A minibinder against an Aminicenantes phosphoglucomutase

The target is a phosphoglucomutase, or possibly one domain of it, from an unclassified Candidatus Aminicenantes bacterium. Enzymes of this family interconvert glucose 1-phosphate and glucose 6-phosphate.

Target sequence: MAVKGWRGGIARSVATTHLIDRIARAYDLPVYRTKVGFKFLADLWLQNKIVFGGEETASLAVARHLPEKDGIMAGLLTAEMVAASGRRLSDLIVGLFRKYGERIGLQKNIPSNPERTRNLRRLIKVPPSRLAGRPVENIETIEGIKFDFKGDDWVLLRTSGTEPLIRCYAEAGTKRDLRALVKAALEKLG

The site spans several helices rich in nonpolar side chains, along with adjoining strands and loops that carry many polar and charged groups. The binder is a 91-residue helical protein.

Starting binder sequence: SEQEAADRRAFDLAGRMQEALEDGNAKGARRWAERLLELVKSGKVSEPVIGIIMFGFFLAAIRNRPVDDDDDERRSRYEILMDFLERVAAQ

Structure prediction before any mutation:
Amino acid sequence: MAVKGWRGGIARSVATTHLIDRIARAYDLPVYRTKVGFKFLADLWLQNKIVFGGEETASLAVARHLPEKDGIMAGLLTAEMVAASGRRLSDLIVGLFRKYGERIGLQKNIPSNPERTRNLRRLIKVPPSRLAGRPVENIETIEGIKFDFKGDDWVLLRTSGTEPLIRCYAEAGTKRDLRALVKAALEKLG
Amino acid sequence: SEQEAADRRAFDLAGRMQEALEDGNAKGARRWAERLLELVKSGKVSEPVIGIIMFGFFLAAIRNRPVDDDDDERRSRYEILMDFLERVAAQ
């Protein structure tokens, strides 16, 4: 039952910044990962469904049956956003990076085609143990394929549900590392 | 209920805004953001749904934070997101 797994933790989608993971670690909270999109959240919220199995939409885990630690997770995120309301949101973002370390993200679209679609499926079926000259620490196939690396770096390839596109998301600590991850991932698709 | 209908529409508009941003459609994203803001201003959307939407777009803003001066598309996404967040927070 997925509601039990959300107790006292922070939820994010597979495409969400791992700054969330750093914040969760600082507060000793588990992180639950979900598919991308407000659509899943809207369906569950408006139907009052209990969220099981981590199918919750990305940006904020809202399960109506989470215990009182809902307030802790919501309070953490709300307090930081309310503090930004008393000052500029850009200052809040800078403050978070100063406190938890900088994450630089990128999202890039490439056209899908039969070759790239086949290569993505092959990549999911037989994922490499190294990418961009780096060992892969973890692989997730919740949606597309996501490669996790040391230091909270990651790259995700997924198909668009709305356009004939393959979307590449990535995050790293420097622009150089970010570009290397994106280049390596896209080269796997041809 | 009337609130449930407003909450559903808020999520739908947020989804459309998110998709437009991810597709690089700045004009469409601004259009959806304005409609969503109008709905929020009406007072019909529940506070938890407003919070969910704001937090989701705050995380998107973090991903799109400018890291140099020459990425116009990224800067546009960031500006759209930050403008929306600030205007909702002013409610």
């Amino acid at each position: 039952m997925a509601v039990k797994g959300w107790r006292g933790g922070i939820a994010r989608s597979v495409a969400t910044t791992h700054l969330i993971d750093r914040i969760a670690r600082a507060y000793d909270l588990p992180v639950y990962r979900t598919k991308v999109g407000f659509k899943f959240l809207a369906d569950l919220w408006l139907q009052n469904k209990i969220v099981f199995g981590g199918e919750e939409t990305a940006s904020l885990a809202v399960a109506r049956h989470l215990p009182e630690k809902d307030g802790i997770m919501a309070g953490l995120l709300t307090a930081e956003m309310v503090a930004a309301s008393g000052r500029r949101l850009s200052d809040l973002i800078v403050g978070l990076f100063r406190k938890y370390g900088e994450r630089i993200g990128l999202q890039k679209n490439i056209p899908s085609n039969p070759e790239r679609t086949r290569n993505l499926r092959r990549l999911i079926k037989v994922p490499p143990s190294r990418l961009a000259g780096r060992p892969v620490e973890n692989i997730e196939t919740i949606e597309g394929i996501k490669f996790d690396f040391k230091g909270d770096d990651w790259v995700l390839l997924r198909t668009s549900g709305t356009e004939p596109l393959i979307r590449c998301y990535a995050e790293a600590g420097t622009k150089r590392d970010l570009r290397a991850l994106v280049k390596a991932a896209l080269e796997k698709l041809g | 209920s009337e609130q449930e209908a407003a909450d559903r529409r808020a999520f739908d508009l947020a989804g459309r805004m998110q998709e437009a941003l991810e597709d690089g459609n700045a004009k469409g994203a601004r259009r959806w953001a304005e409609r969503l803001l109008e709905l929020v201003k009406s007072g019909k959307v529940s506070e938890p749904v407003i919070g969910i939407i704001m937090f989701g777009f705050f995380l998107a803003a973090i991903r799109n934070r400018p890291v140099d001066d020459d990425d116009d598309e990224r800067r546009s996404r960031y500006e759209i997101l930050m403008d929306f967040l600030e205007r909702v927070a002013a409610q």

Every structure and outcome described here is a computed prediction, and none is a laboratory measurement. Each variant is built on, and compared with, the best design so far, called the baseline. All substitutions are in the binder.

The first variant, P48E, replaces a helix 3 proline that rests on target W45. It is predicted to improve binding and becomes the baseline. The glutamate keeps the W45 contact and reaches target L60. Its longer side chain may cover more surface, although the contacts give no firm explanation.

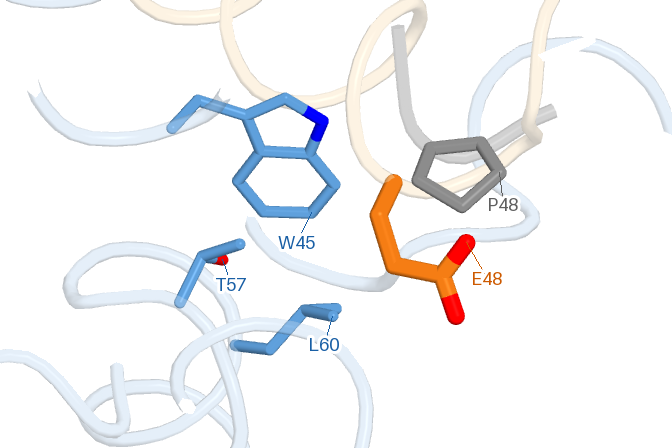
P48E near target W45, T57 and L60, with the old side chain gray, the new one orange and target residues blue. Throughout, dashed lines are the polar contacts of just the one model drawn; the text goes by what most predictions agree on, which may be fewer bonds.

F11I changes a helix 1 phenylalanine lying against target F38, A42 and W45. Predicted binding is unchanged, and F11 stays. Isoleucine keeps F38 and A42 and trades W45 for K39, suggesting that a smaller nonpolar group serves about as well.

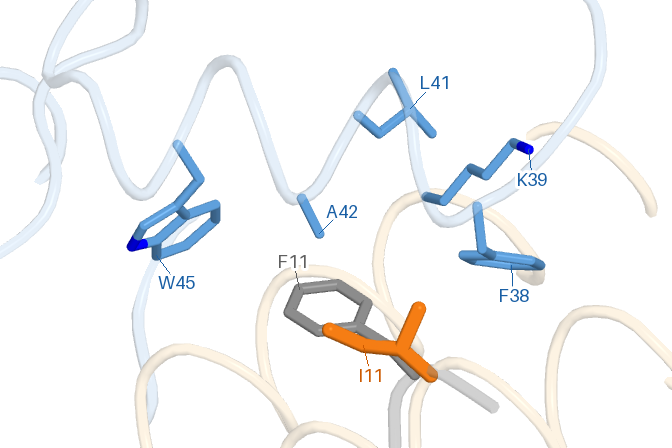
F11I with target F38, K39, L41, A42 and W45.

D69N removes the charge from a loop aspartate with no steady target contact. The substitution is predicted to leave binding as it is and is not kept. Asparagine also has no lasting partner, so the charge probably matters little.

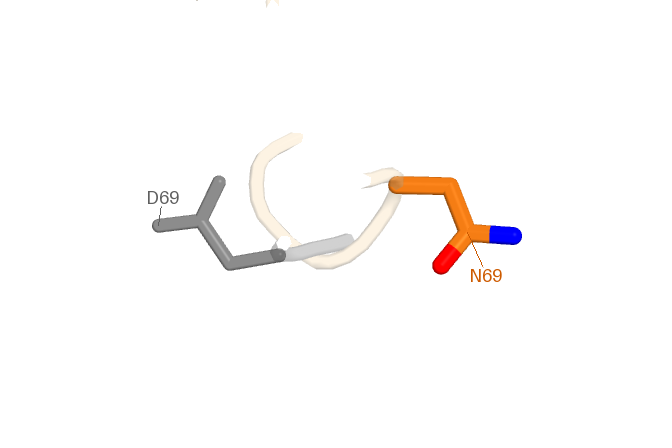
D69N, with the old binder laid onto the new pose and no target residue close enough to draw.

In helix 3, L59Q puts an amide in place of a leucine that touches target T16, T17 and I20. This is predicted to improve binding, and Q59 enters the baseline. Glutamine lies against target R12, T16 and I20 and forms hydrogen bonds to T16 and the backbone of A11. It probably suits this spot because it preserves packing while satisfying polar groups that leucine can only cover.

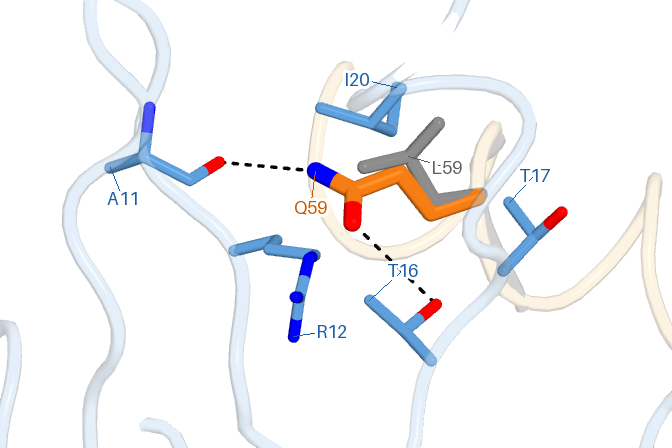
L59Q among target A11, R12, T16, T17 and I20.

F57Y adds a hydroxyl to a helix 3 ring that sits against target F38. The variant is predicted to impair binding and is dropped. Tyrosine still meets F38 but finds no hydrogen bond with the target. The hydroxyl may be crowded, or may shed water without compensation.

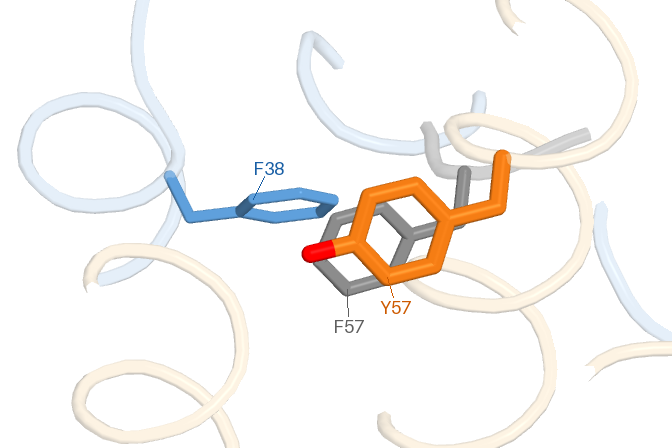
F57Y beside target F38.

The next variant combines F11W, D23Q and Q59K. Binder F11 touches target F38, L41, A42 and W45; D23 pairs with target R167 while lying near the like-charged E163; and Q59 bonds to target A11 and T16. Together the substitutions are predicted to impair binding severely, and none is kept. The complex has no reliable modelled arrangement. Burying a lysine charge where the amide fitted is one plausible cause, but the effects cannot be separated.

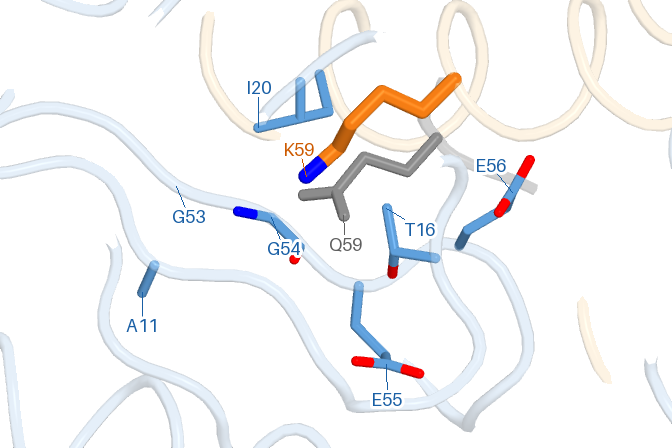
Q59K with target A11, T16, I20 and G53 through E56.

R65Y replaces a loop arginine that leans on target F97 and forms a salt bridge with E102. The baseline takes up this substitution, which is predicted to improve binding. Tyrosine gives up the salt bridge and settles against target I93, V94 and F97. Covering this nonpolar helix face with a ring appears to be worth more than the ion pair.

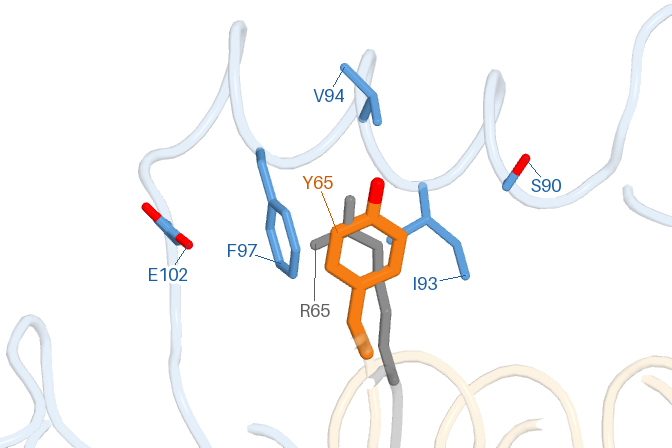
R65Y with target S90, I93, V94, F97 and E102.

D7N alters a helix 1 aspartate that has no persistent contact with the target. No change in binding is predicted, so D7 remains. The asparagine is equally unengaged, which probably accounts for the result.

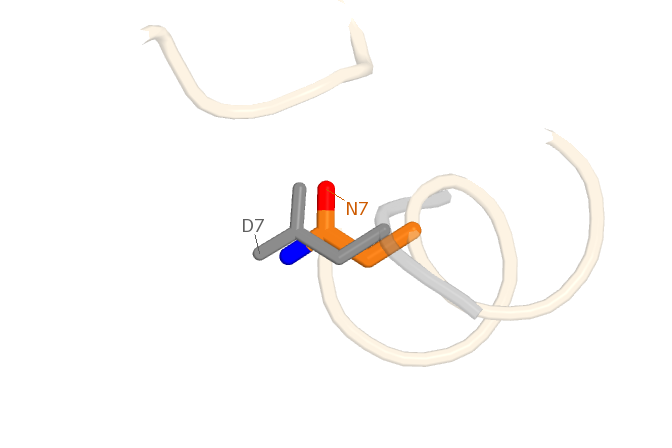
D7N, with no target residue near enough to be shown.

D69E lengthens the loop aspartate, which now just grazes target K175. Predicted binding holds level, and the variant is set aside. Glutamate makes no steady contact, and although neighboring binder D68 gains a salt bridge to K175, this brings no evident benefit.

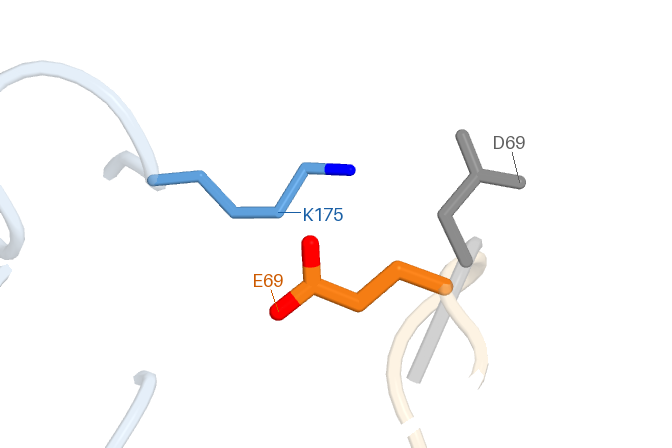
D69E near target K175.

M54I exchanges a helix 3 methionine, without a stable target contact, for a branched side chain. The effect on binding is predicted to be neutral, and M54 is retained. Isoleucine only brushes target A79, presumably too lightly to matter.

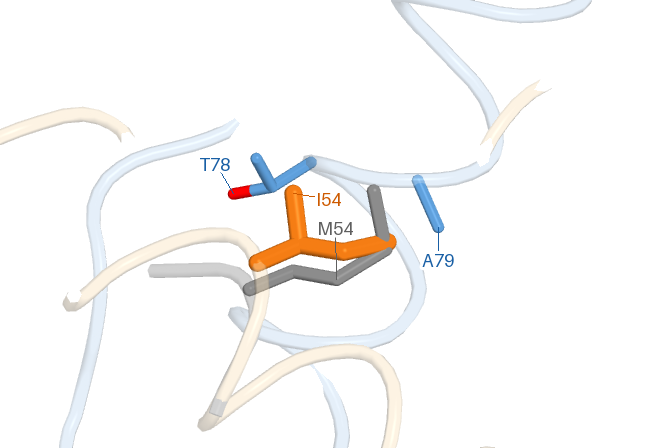
M54I near target T78 and A79.

D23R reverses the charge of the helix 1 aspartate that pairs with target R167 and sits close to E163. Binding is predicted to stay much the same, and the baseline keeps D23. Arginine forms a salt bridge with E163 instead. With both charges on offer, the binder seems merely to swap partners.

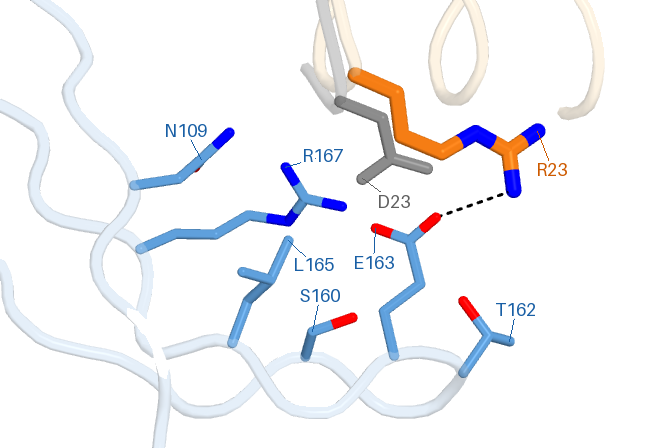
D23R with target N109, S160, T162, E163, L165 and R167.

F57I removes the ring that contacts target F38. This is predicted neither to improve nor to impair binding, and it is not adopted. Isoleucine maintains the F38 contact. Read alongside F57Y, the result suggests that nonpolar character counts for more here than aromaticity.

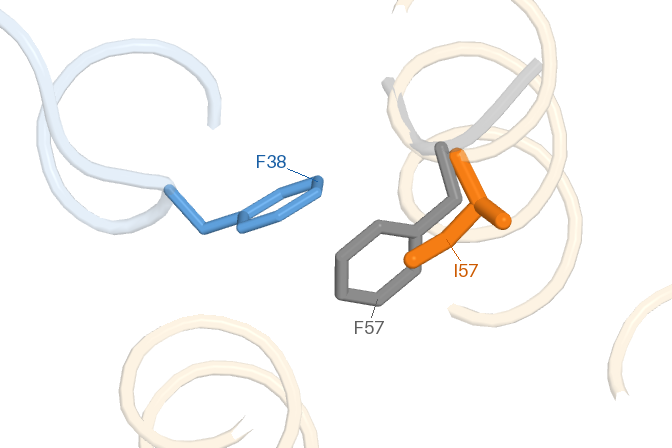
F57I next to target F38.

Another variant joins L37F, R63P and V67T. Binder L37, in helix 2, has no steady target contact. Loop residue R63 bonds to the target backbone at A15, L106 and A170, pairs with E171 and touches T16, T17 and W154, while V67 lies against target I104 and K175. The combination is predicted to improve binding, and all three substitutions are carried forward.

F37 also lacks a steady contact. P63 sheds the arginine's network, resting on target T17 and making a main-chain hydrogen bond with G105. T67 keeps the valine's contacts and adds a hydrogen bond to K175. Binder Q59, meanwhile, loses its bond to target T16 but regains one to the A11 backbone. A stiffer loop and a well-placed hydroxyl could both help, though no single substitution can be credited.

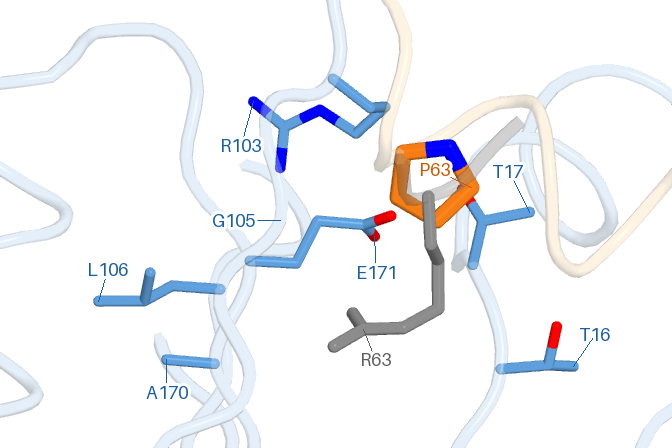
R63P with target T16, T17, R103, G105, L106, A170 and E171.

D68E extends a loop aspartate whose backbone forms a hydrogen bond with target K175. Predicted binding does not shift, and D68 stays. Glutamate makes the same bond, as expected of an interaction that uses the main chain.

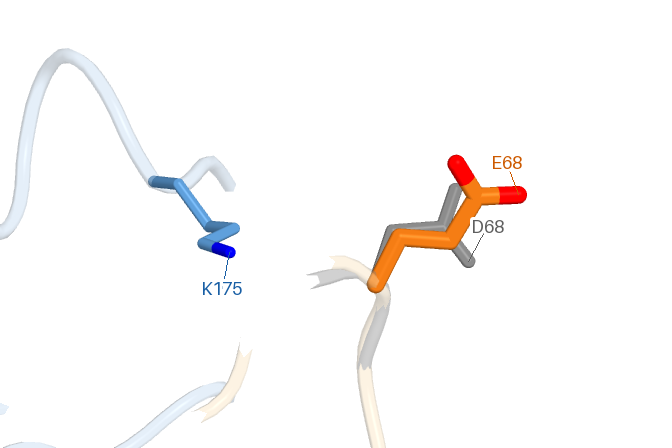
D68E beside target K175.

D7Y, E22S and D69W come together. Binder D7 now touches target W45, and D69 skims K175. E22, in helix 1, forms salt bridges with target R158 and R167 and hydrogen bonds with Y169 and, through its backbone, N109. The set is predicted to impair binding greatly and is discarded. No dependable binding mode emerges. Serine has neither the reach nor the charge to hold the arginines, making it a likely cause, but the new bulky rings may also contribute.

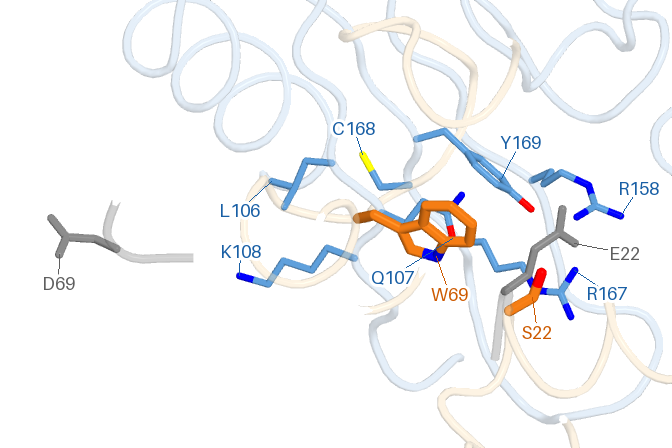
E22S and D69W, with the variant laid onto the earlier design's pose, and target L106, Q107, K108, R158, R167, C168 and Y169.

I52E, A60K and L85K introduce charges at nonpolar positions. In helix 3, I52 rests on target W45 and A60 lightly touches T16; in helix 4, L85 meets target L89. This variant is predicted to impair binding heavily, so the baseline stands. Its placement on the target is uncertain. Charges pressed against nonpolar surfaces probably cost too much to strip of water, though the share of each is unknown.

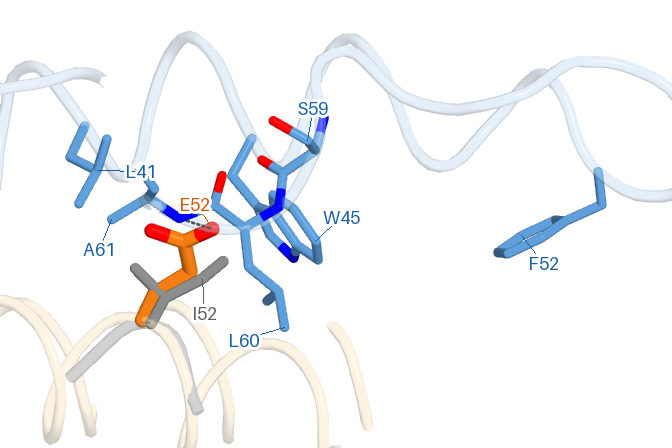
I52E among target L41, W45, F52, S59, L60 and A61.

I62F enlarges a helix 3 isoleucine nestled among target T17, L19, I93 and F97. Even alone, it is predicted to impair binding sharply, and it is rejected. The ring keeps those neighbors and adds L96, but binder P63 loses its contacts with target T17 and G105. The pocket is probably too tight for phenylalanine, which may push the adjoining loop away.

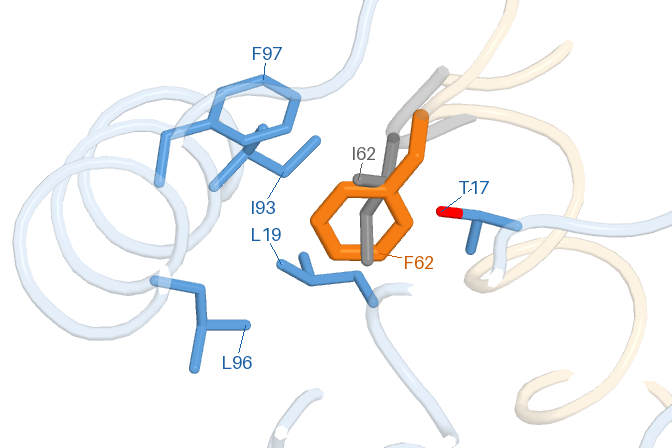
I62F with target T17, L19, I93, L96 and F97.

A further variant carries I53M, P63Q and E73Y. Binder I53 touches target F38, P63 holds T17 and the G105 backbone, and E73, in helix 4, has no steady partner. Binding is predicted to be essentially unaltered, and the set is not kept. M53 barely reaches F38, Y73 remains unengaged, and Q63 meets target T16 and bonds to the A15 backbone. Unless the effects cancel, neither the proline nor its G105 bond seems indispensable.

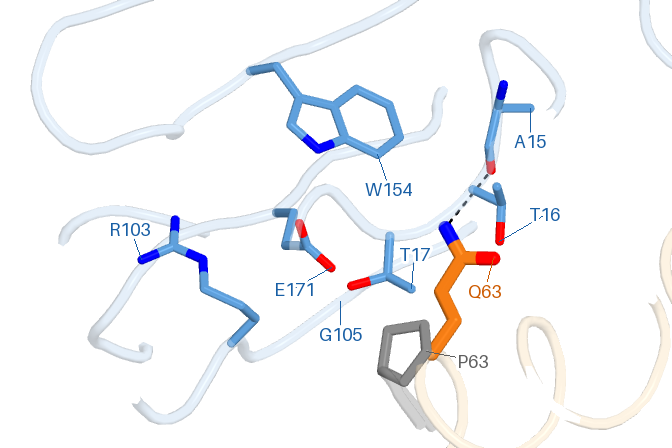
P63Q with target A15, T16, T17, R103, G105, W154 and E171.

The best design overall carries L37F, P48E, L59Q, R63P, R65Y and V67T. Its interface is modelled with confidence, and its predicted binding is far better than that of the starting design.

Final binder sequence: SEQEAADRRAFDLAGRMQEALEDGNAKGARRWAERLFELVKSGKVSEEVIGIIMFGFFQAAIPNYPTDDDDDERRSRYEILMDFLERVAAQ

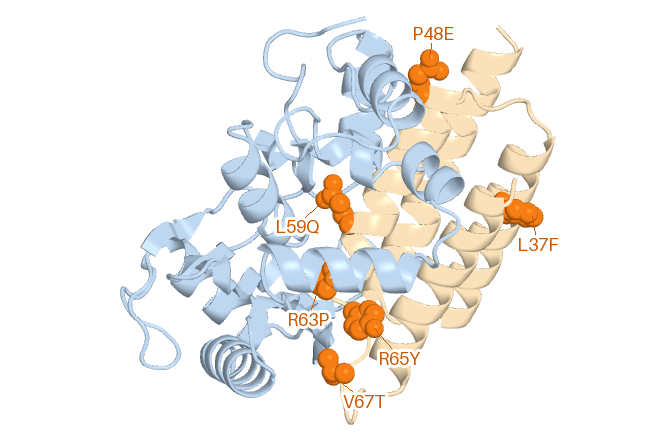
The final complex, with the target pale blue, the binder pale orange and side chains that differ from the start as orange spheres.

The predictions favor a broad nonpolar interface with selected polar anchors. Binder F11, I52 and F57 cover the target patch around F38 and W45, where isoleucine can stand in for either ring. Binder F55, F58, M82 and L85 cover the surface that includes target L77, L89 and I93. Position 62 favors a compact aliphatic group, and position 65 a ring against target I93, V94 and F97. Glutamate is preferred to proline at 48, although its contacts do not persist in the final design.

Among the polar positions, the predictions favor a neutral amide at 59 to reach the target A11 backbone. They also support keeping E22 beside target R158 and R167, and P63 with T67 in the loop, though this evidence comes from combined substitutions. Positions 7, 68 and 69 tolerate conservative changes, and 23 accepts either charge. The features to avoid are extra bulk at 62, a ring hydroxyl at 57 and, less certainly, new charges at packed positions such as 52, 59 and 85.